# Designing a nanobody against a Salinisphaera DUF3253 protein

The target is a DUF3253 domain-containing protein from an unclassified Salinisphaera. The site spans a helical stretch, Ser46 to Arg58, and loop residues including Asp71 to Ala74 and Arg85 appear alongside it in the models.

Target: MSRLEDADPIIAAIRRLTGSRGPDRTCCPSEVARRVAADDWRSAMSAVRAAAVTLACRGEIDICRGGLTLDPEAPLRGPIRLRRRGC

Starting nanobody: QVQLQESGGGLVQAGGSLRLSCAASGRIDEILIMGWYRQAPGKERELVATIMSGGRTKYADSVRGRFTIARDNAKNTVYLQMNSLNPEDTAVYYCNAKIYDPSTLTKEDYWGQGTQVTVSS

Predicted starting complex, target first:
């Protein structure tokens, strides 16, 4: 695993936000983006979604839509939610 | 930039077993997902099994219970243990790796050259 990615502020923000919410609550990517980029948050959205996929593949979080856990291997179209993995 | 090398294919009688290996080399930061796909003559390439960096696996229904995928992250190598083979498993098996590129923030797909598996009745 890359140490540089683990120090990435977007990855850190996802870990903190999903960690504070626990396995029963979700957050959206824009909440993460706002923590790392404030008023310029829209420019960070693609990076947030990419970081979420990395963390889901590592088994740290789930990516969800409408209560369903999405497959991080599949293309992620549309709105998603992020959640700490409960298992 | 990244090369995938499959090995372990060959001819086997129905009911037999084979173990495929695929090693990734080159400029690699993190392989998010490694997997095996197969293509029989005249058919489309289909998923056989994948395994994520955290260990979660996915299998096609036709191989569940008979095939086991595993990976060694330190060696960037994925294995496919194929048991109880039948003639319908005959195909070219391709290794796939999805690698995160932090400079472009994208997943890139890499494919091996393929290894033939032939199951005789």
């Amino acid at each position: 695993m890359s140490r540089l990615e683990d120090a990435d502020p977007i990855i850190a923000a996802i870990r903190r936000l999903t960690g504070s919410r626990g396995p029963d609550r979700t957050c959206c990517p824009s909440e993460v983006a706002r923590r790392v980029a404030a008023d310029d948050w829209r420019s960070a959205m693609s990076a947030v979604r990419a970081a979420a996929v990395t963390l889901a593949c590592r088994g740290e979080i789930d990516i969800c839509r409408g209560g369903l856990t999405l497959d991080p291997e599949a293309p992620l179209r549309g709105p998603i939610r992020l959640r700490r993995r409960g298992c | 930039q990244v090369q995938l090398q499959e090995s372990g294919g060959g001819l086997v009688q129905a009911g037999g077993s084979l173990r495929l290996s695929c090693a990734a080399s080159g400029r690699i930061d993190e392989i998010l997902i490694m997997g095996w796909y197969r293509q029989a003559p005249g058919k489309e390439r289909e998923l056989v099994a994948t395994i994520m960096s955290g260990g979660r696996t996915k299998y096609a229904d036709s191989v569940r219970g008979r095939f086991t995928i595993a990976r060694d992250n330190a060696k960037n190598t994925v294995y496919l243990q194929m048991n109880s083979l039948n003639p319908e498993d005959t195909a070219v098996y391709y290794c796939n790796a999805k690698i995160y590129d932090p400079s472009t923030l994208t997943k890139e797909d890499y494919w091996g050259q393929g290894t033939q598996v032939t199951v005789s009745s």

All structures and binding outcomes here are computed, not measured. Numbering is sequential along each chain, not by an antibody scheme. Each round alters the baseline, the best design so far. Residues belong to the binder unless marked as the target's.

## Round 1: T50L + K58D

In CDR2, Thr50 hydrogen-bonds to target Glu73, and Lys58 forms salt bridges with target Asp71 and Glu73. How is this variant predicted to bind?

Result: Far more weakly, with no reliable pose. Leucine's side chain cannot hydrogen-bond, and aspartate probably repels the acidic loop.

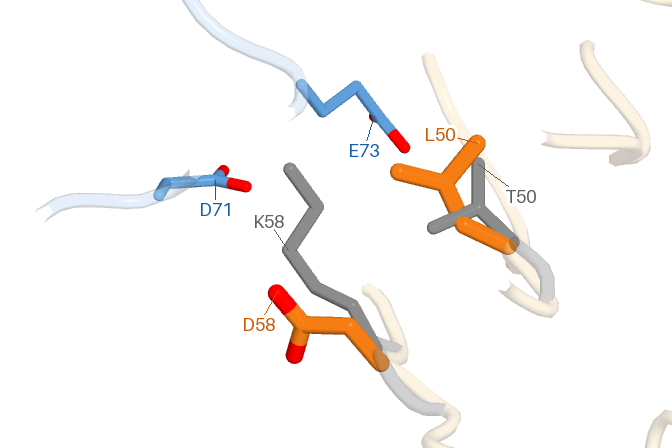
T50L + K58D overlaid on the baseline pose near target Asp71 and Glu73, with old side chains gray, new ones orange and target residues blue. Only one of the repeated predictions is pictured each time, with dashes for its possible hydrogen bonds; some don't hold up in repeat predictions, and the text doesn't count them.

## Round 2: I33K + G54F

Ile33 in CDR1 rests against target Cys57 and Glu73. Gly54 in CDR2 shares a backbone hydrogen bond with that cysteine. Could these replacements cost some predicted grip?

Result: Yes, a great deal, and no convincing complex forms. Buried charge or added bulk could be responsible.

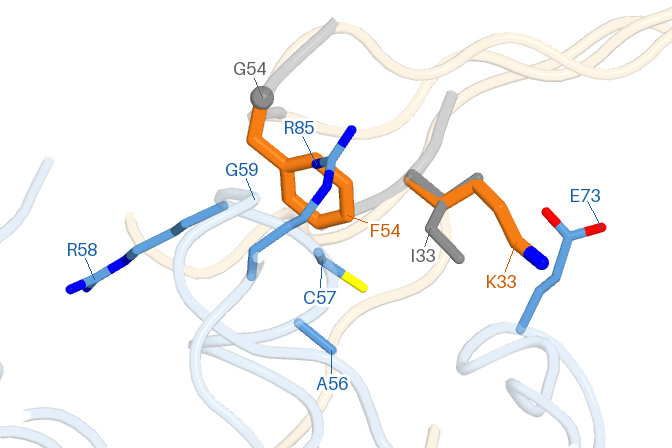
I33K + G54F overlaid on the baseline pose near target Cys57 and Glu73.

## Round 3: G54I

Only Gly54, the backbone partner of target Cys57, changes. Does the modelled binder attach better?

Result: No, far less well, without a dependable pose. Such a close backbone approach probably needs glycine's small size or flexibility.

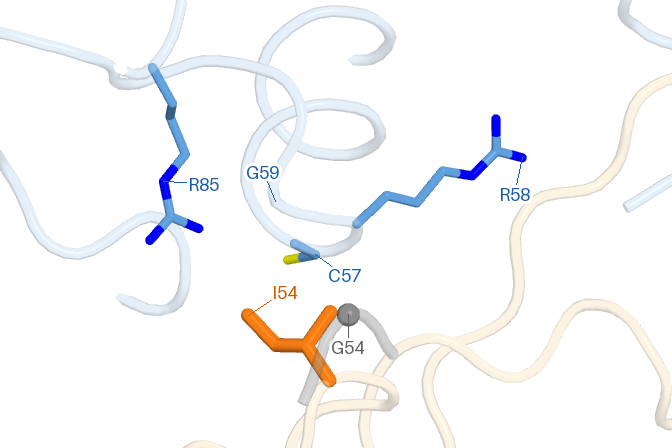
G54I beside target Cys57, Arg58 and Gly59.

## Round 4: I33Y + R56Q

Ile33 touches target Cys57 and Glu73, while Arg56 in CDR2 sits near the like-charged target Arg85. What should happen to predicted binding strength?

Result: It falls sharply, leaving the pose uncertain. Tyrosine may be too large, outweighing any relief from repulsion.

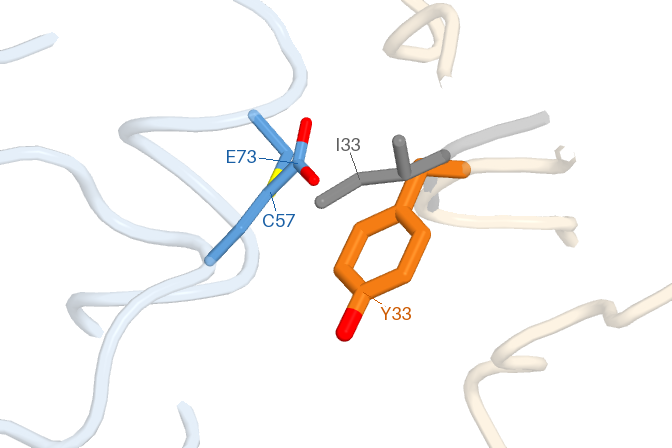
I33Y beside target Cys57 and Glu73.

## Round 5: I33D

Ile33 alone changes, at its contact with target Cys57 and Glu73. What would you expect?

Result: Expect much weaker binding, with no settled pose. Aspartate likely sacrifices nonpolar packing and repels the glutamate.

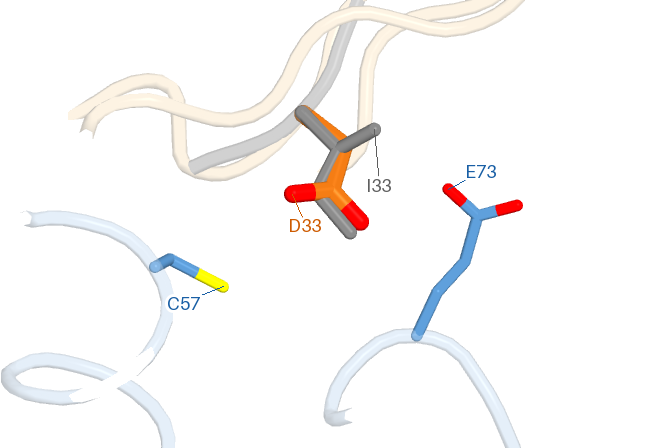
I33D overlaid on the baseline pose near target Cys57 and Glu73.

## Round 6: S53Y

Ser53 in CDR2 hydrogen-bonds to the backbone of target Cys57. Would predictions prefer this variant?

Result: No, they strongly favor the baseline and cannot place the variant reliably. Tyrosine's hydroxyl probably reaches too far to reproduce serine's bond.

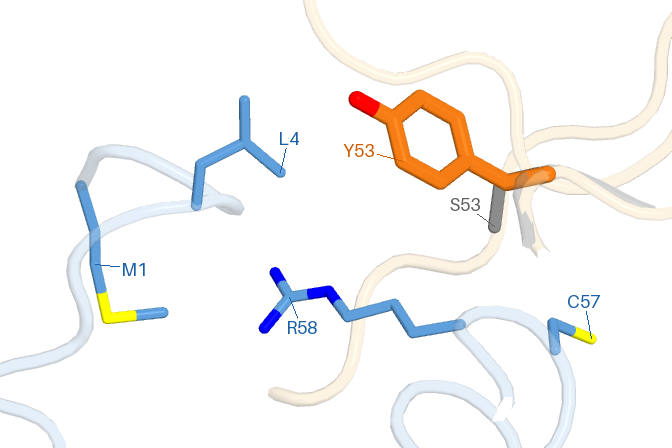
S53Y beside target Cys57 and Arg58.

## Round 7: I33V + R56L

Ile33 lies against target Cys57 and Glu73, and Arg56 near target Arg85. How does predicted binding compare?

Result: It is weaker. Val33 keeps only the glutamate contact, and Leu56 finds no lasting partner. Valine may be too short to fill the space.

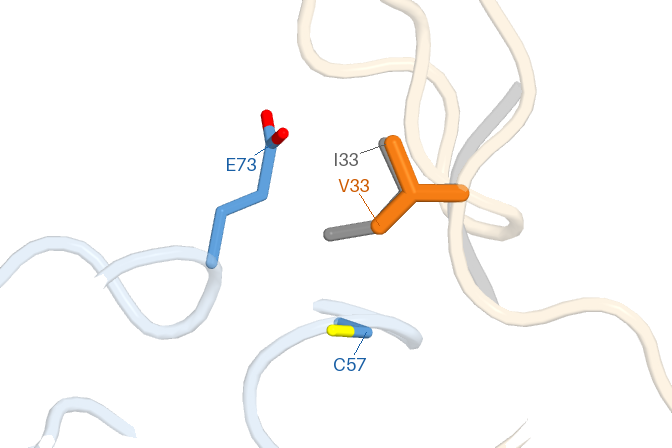
I33V beside target Cys57 and Glu73.

## Round 8: K58N

Lys58 pairs with target Asp71 and Glu73. Could asparagine loosen the modelled grip?

Result: Yes, it loosens. Short, neutral Asn58 makes no stable contact, suggesting that the salt bridges matter.

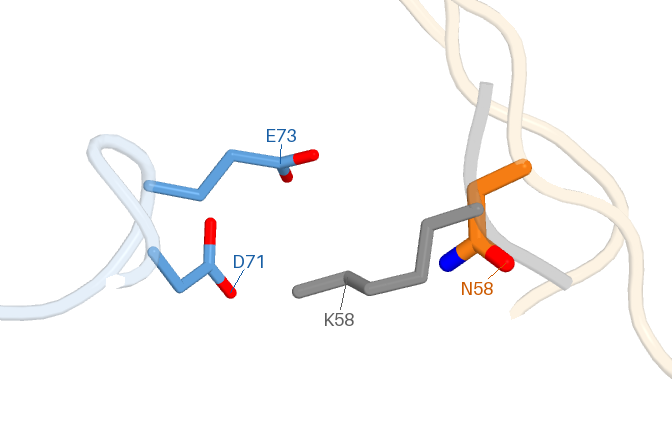
K58N beside target Asp71 and Glu73.

## Round 9: R56D + P102R

Arg56 faces target Arg85, while Pro102 in CDR3 has no consistent contact. Is attachment predicted to improve?

Result: Yes, and this becomes the baseline. Asp56 forms a salt bridge with target Arg85, and Arg102 grazes target Asp8, although Lys107 loses its hydrogen bond to the backbone of target Pro72. Turning repulsion into attraction is a plausible cause, but neither replacement is tested alone.

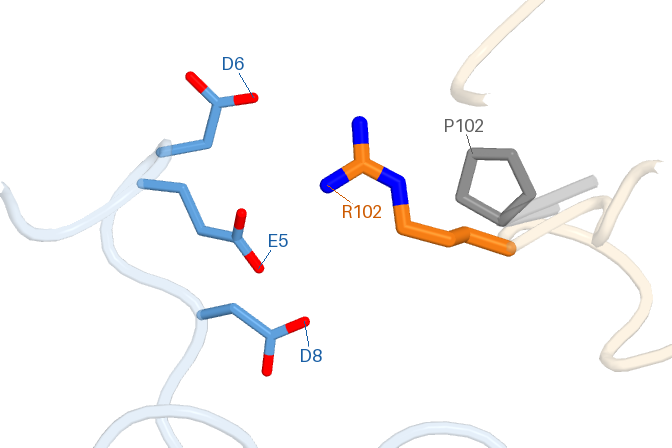
P102R near target Glu5, Asp6 and Asp8.

## Round 10: E30R + K58Q

Glu30 in CDR1 pairs with target Arg58 and lies near target Glu5. Lys58 bridges target Asp71 and Glu73. What might this do to computed binding?

Result: It weakens greatly, and no trustworthy pose emerges. Both positions give up the charge their salt bridges require, the likely cause.

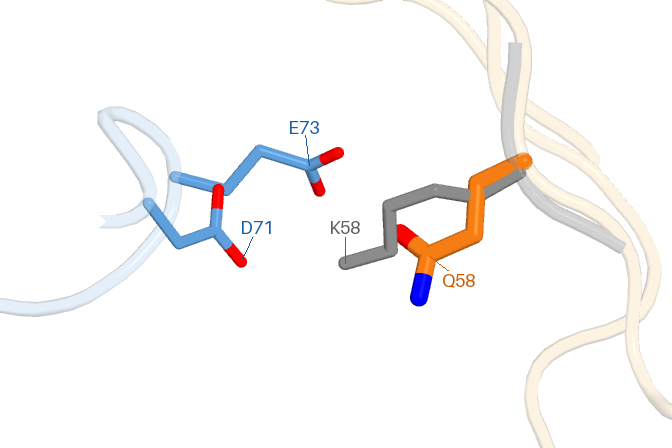
K58Q overlaid on the baseline pose near target Asp71 and Glu73.

## Round 11: L32Q + S53P

Leu32 in CDR1 nestles against target Thr54 and Cys57, and Ser53 bonds to that cysteine's backbone. What would you expect?

Result: Expect far weaker binding, without a clear pose. Glutamine may pack poorly, while proline lacks the hydroxyl and could distort the loop.

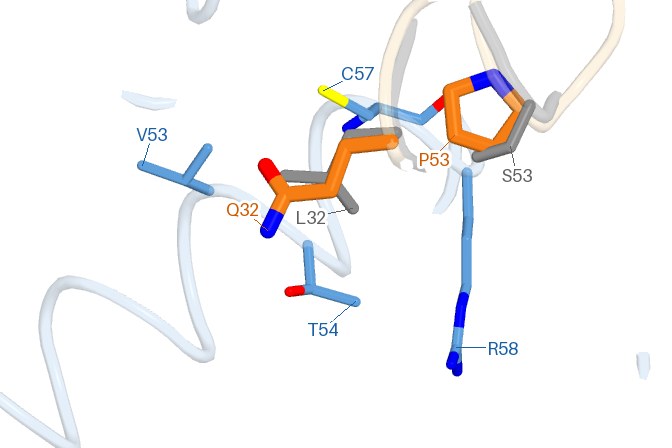
L32Q + S53P overlaid on the baseline pose near target Thr54 and Cys57.

## Round 12: E30V + Y100H

Glu30 pairs with target Arg58, and Tyr100 in CDR3 leans on target Ala50. Which design do predictions prefer?

Result: The baseline, by far, as the variant finds no credible pose. Losing the salt bridge or putting polar histidine against alanine could explain this.

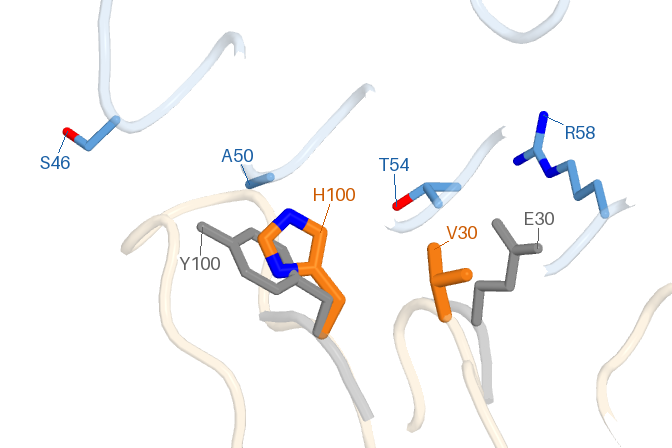
E30V + Y100H overlaid on the baseline pose near target Ala50 and Arg58.

## Round 13: G54Y + D56Q

Gly54 bonds to the backbone of target Cys57, and Asp56 pairs with target Arg85. How is the variant predicted to bind?

Result: Far more weakly, with its position unresolved. Bulk at 54 may suffice, as in round 3, and glutamine also removes a complementary charge.

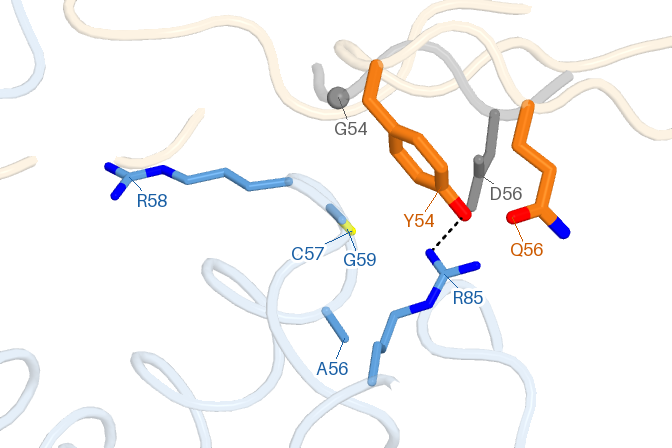
G54Y + D56Q near target Cys57 and Arg85.

## Round 14: M52R + R102H

Met52 in CDR2 sits against target Cys57 and Pro72, and Arg102 brushes target Asp8. Could the modelled grip suffer?

Result: No, it tightens, and both replacements enter the baseline. Arg52 preserves the packing and adds salt bridges to target Asp71 and Glu73, despite nearing target Arg85. His102 hydrogen-bonds to target Asp8 and Thr54 and touches target Ile11, Ala50 and Ala51. Tyr100 shifts from target Ala50 to Val53. Either replacement could supply the gain.

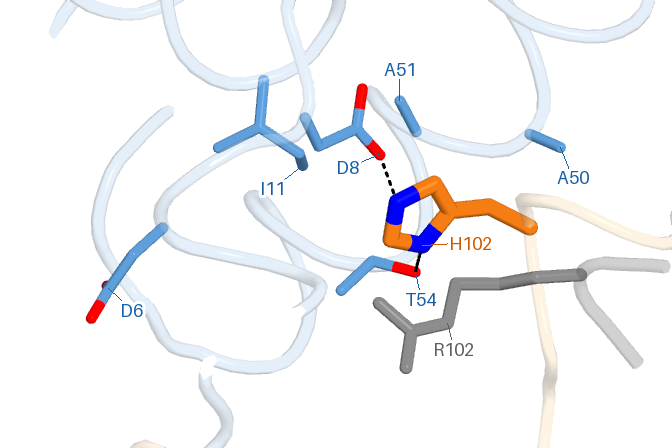
R102H among target Asp8, Ile11, Ala50, Ala51 and Thr54.

## Round 15: Y100L

Tyr100 now lies against target Val53. Is leucine predicted to improve attachment?

Result: Yes, giving a new baseline. Leu100 and Leu105 both contact target Ala50, while Lys107 regains its bond to target Pro72 and touches target Glu73. Arg52 no longer crowds target Arg85, though His102 loses target Asp8 and Ile11. The smaller nonpolar side chain may let CDR3 settle better against the helix.

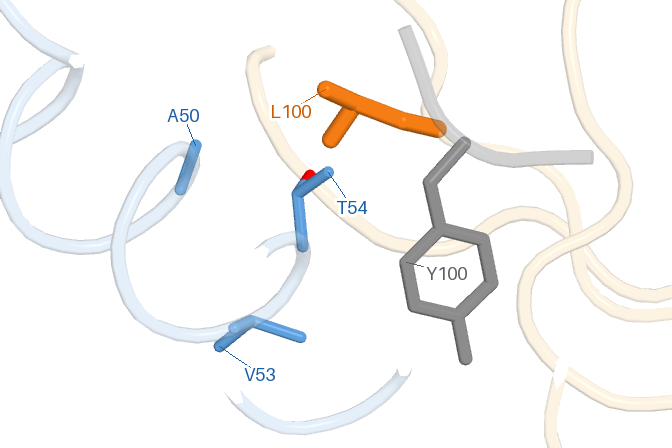
Y100L beside target Ala50, Val53 and Thr54.

## Round 16: K107F

Lys107 in CDR3 hydrogen-bonds to the backbones of target Pro72 and Ala74 and touches target Glu73. What should phenylalanine do to predicted strength?

Result: Little or nothing, so the baseline stays. Phe107 rests on target Val53 and Glu73, and Thr50 loses its bond to that glutamate. New packing seems to offset the lost hydrogen bonds.

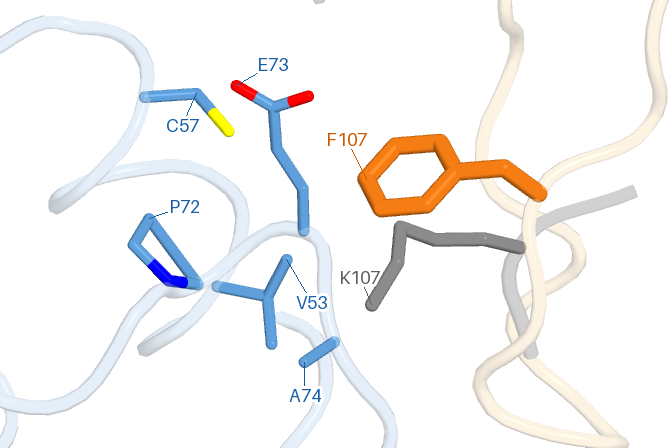
K107F near target Val53, Pro72, Glu73 and Ala74.

## Round 17: E30N + R52K

Glu30 pairs with target Arg58. Arg52 bridges target Asp71 and Glu73 and touches target Cys57 and Pro72. What would you expect?

Result: Expect much weaker binding. Lys52 keeps these contacts, whereas Asn30 trades its salt bridge for a hydrogen bond to target Arg3. That points toward position 30, without isolating it.

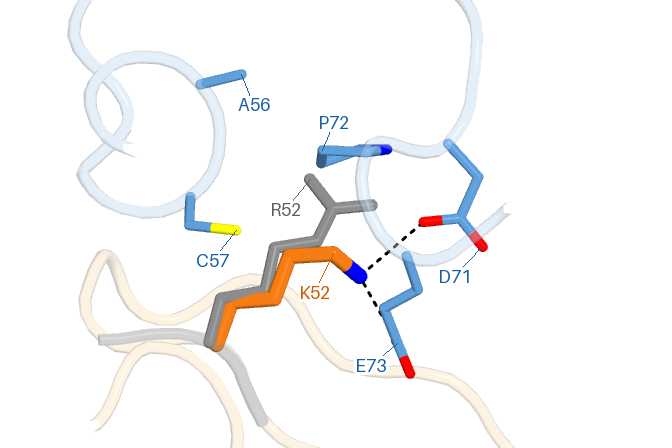
R52K near target Cys57, Asp71, Pro72 and Glu73.

## Round 18: I33H + K58Y

Ile33 contacts target Cys57 and Glu73, and Lys58 pairs with target Asp71 and Glu73. Would predictions prefer the variant?

Result: No, the baseline wins by a wide margin. His33 retains only the glutamate, Tyr58 has no steady partner, and the binder shifts, losing Thr50's hydrogen bond and some helix packing. New contacts from Leu105 and Lys107 apparently cannot compensate.

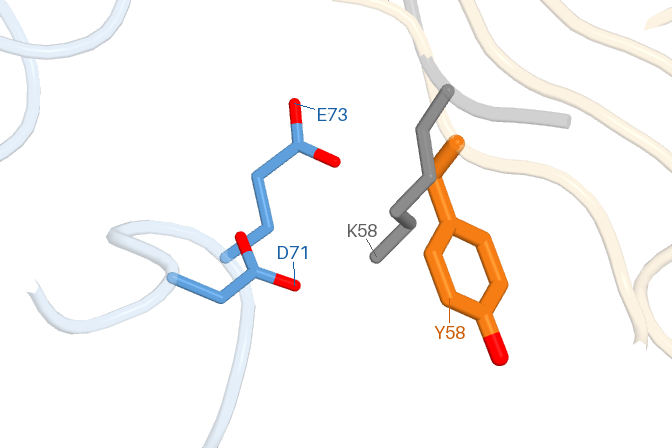
K58Y beside target Asp71 and Glu73.

## Round 19: S53M + D56Y

Ser53 bonds to the backbone of target Cys57, and Asp56 pairs with target Arg85. How does predicted binding compare?

Result: It is far weaker, with no reliable pose. Removing both the short hydroxyl side chain and the negative charge probably breaks both links.

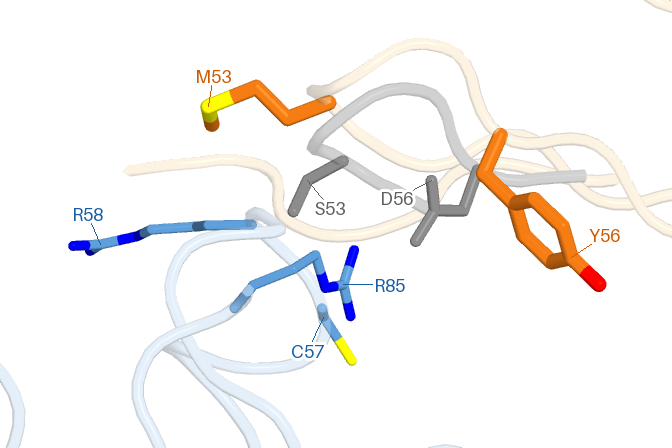
S53M + D56Y near target Cys57, Arg58 and Arg85.

## What this target wants from a binder

The best design comes from round 15 and carries M52R + R56D + Y100L + P102H. Its interface is modelled with confidence, and it is predicted to bind far better than the start.

Final nanobody: QVQLQESGGGLVQAGGSLRLSCAASGRIDEILIMGWYRQAPGKERELVATIRSGGDTKYADSVRGRFTIARDNAKNTVYLQMNSLNPEDTAVYYCNAKILDHSTLTKEDYWGQGTQVTVSS

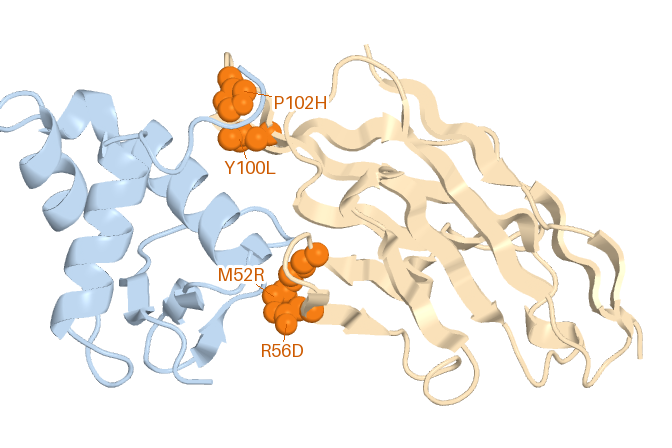
The final complex, with the target pale blue, the binder pale orange and side chains that differ from the start as orange spheres.

Around target Cys57, the predictions favor a close fit: nonpolar Leu32 and Ile33 for packing, and small Ser53 and Gly54 for hydrogen bonds to its backbone.

They also favor matched charges. Arg52 and Lys58 meet target Asp71 and Glu73, supported by Thr50's hydroxyl, while Glu30 and Asp56 meet target Arg58 and Arg85. Of these, only position 58 is tested alone.

In CDR3, leucines at 100 and 105 suit the helix around target Ala50. Position 107 accepts lysine or phenylalanine, and His102's role is uncertain because it keeps no steady contact in the final model.

The predictions discourage bulk at 53 or 54, departures from isoleucine at 33, and loss of the charges at 30 or 58.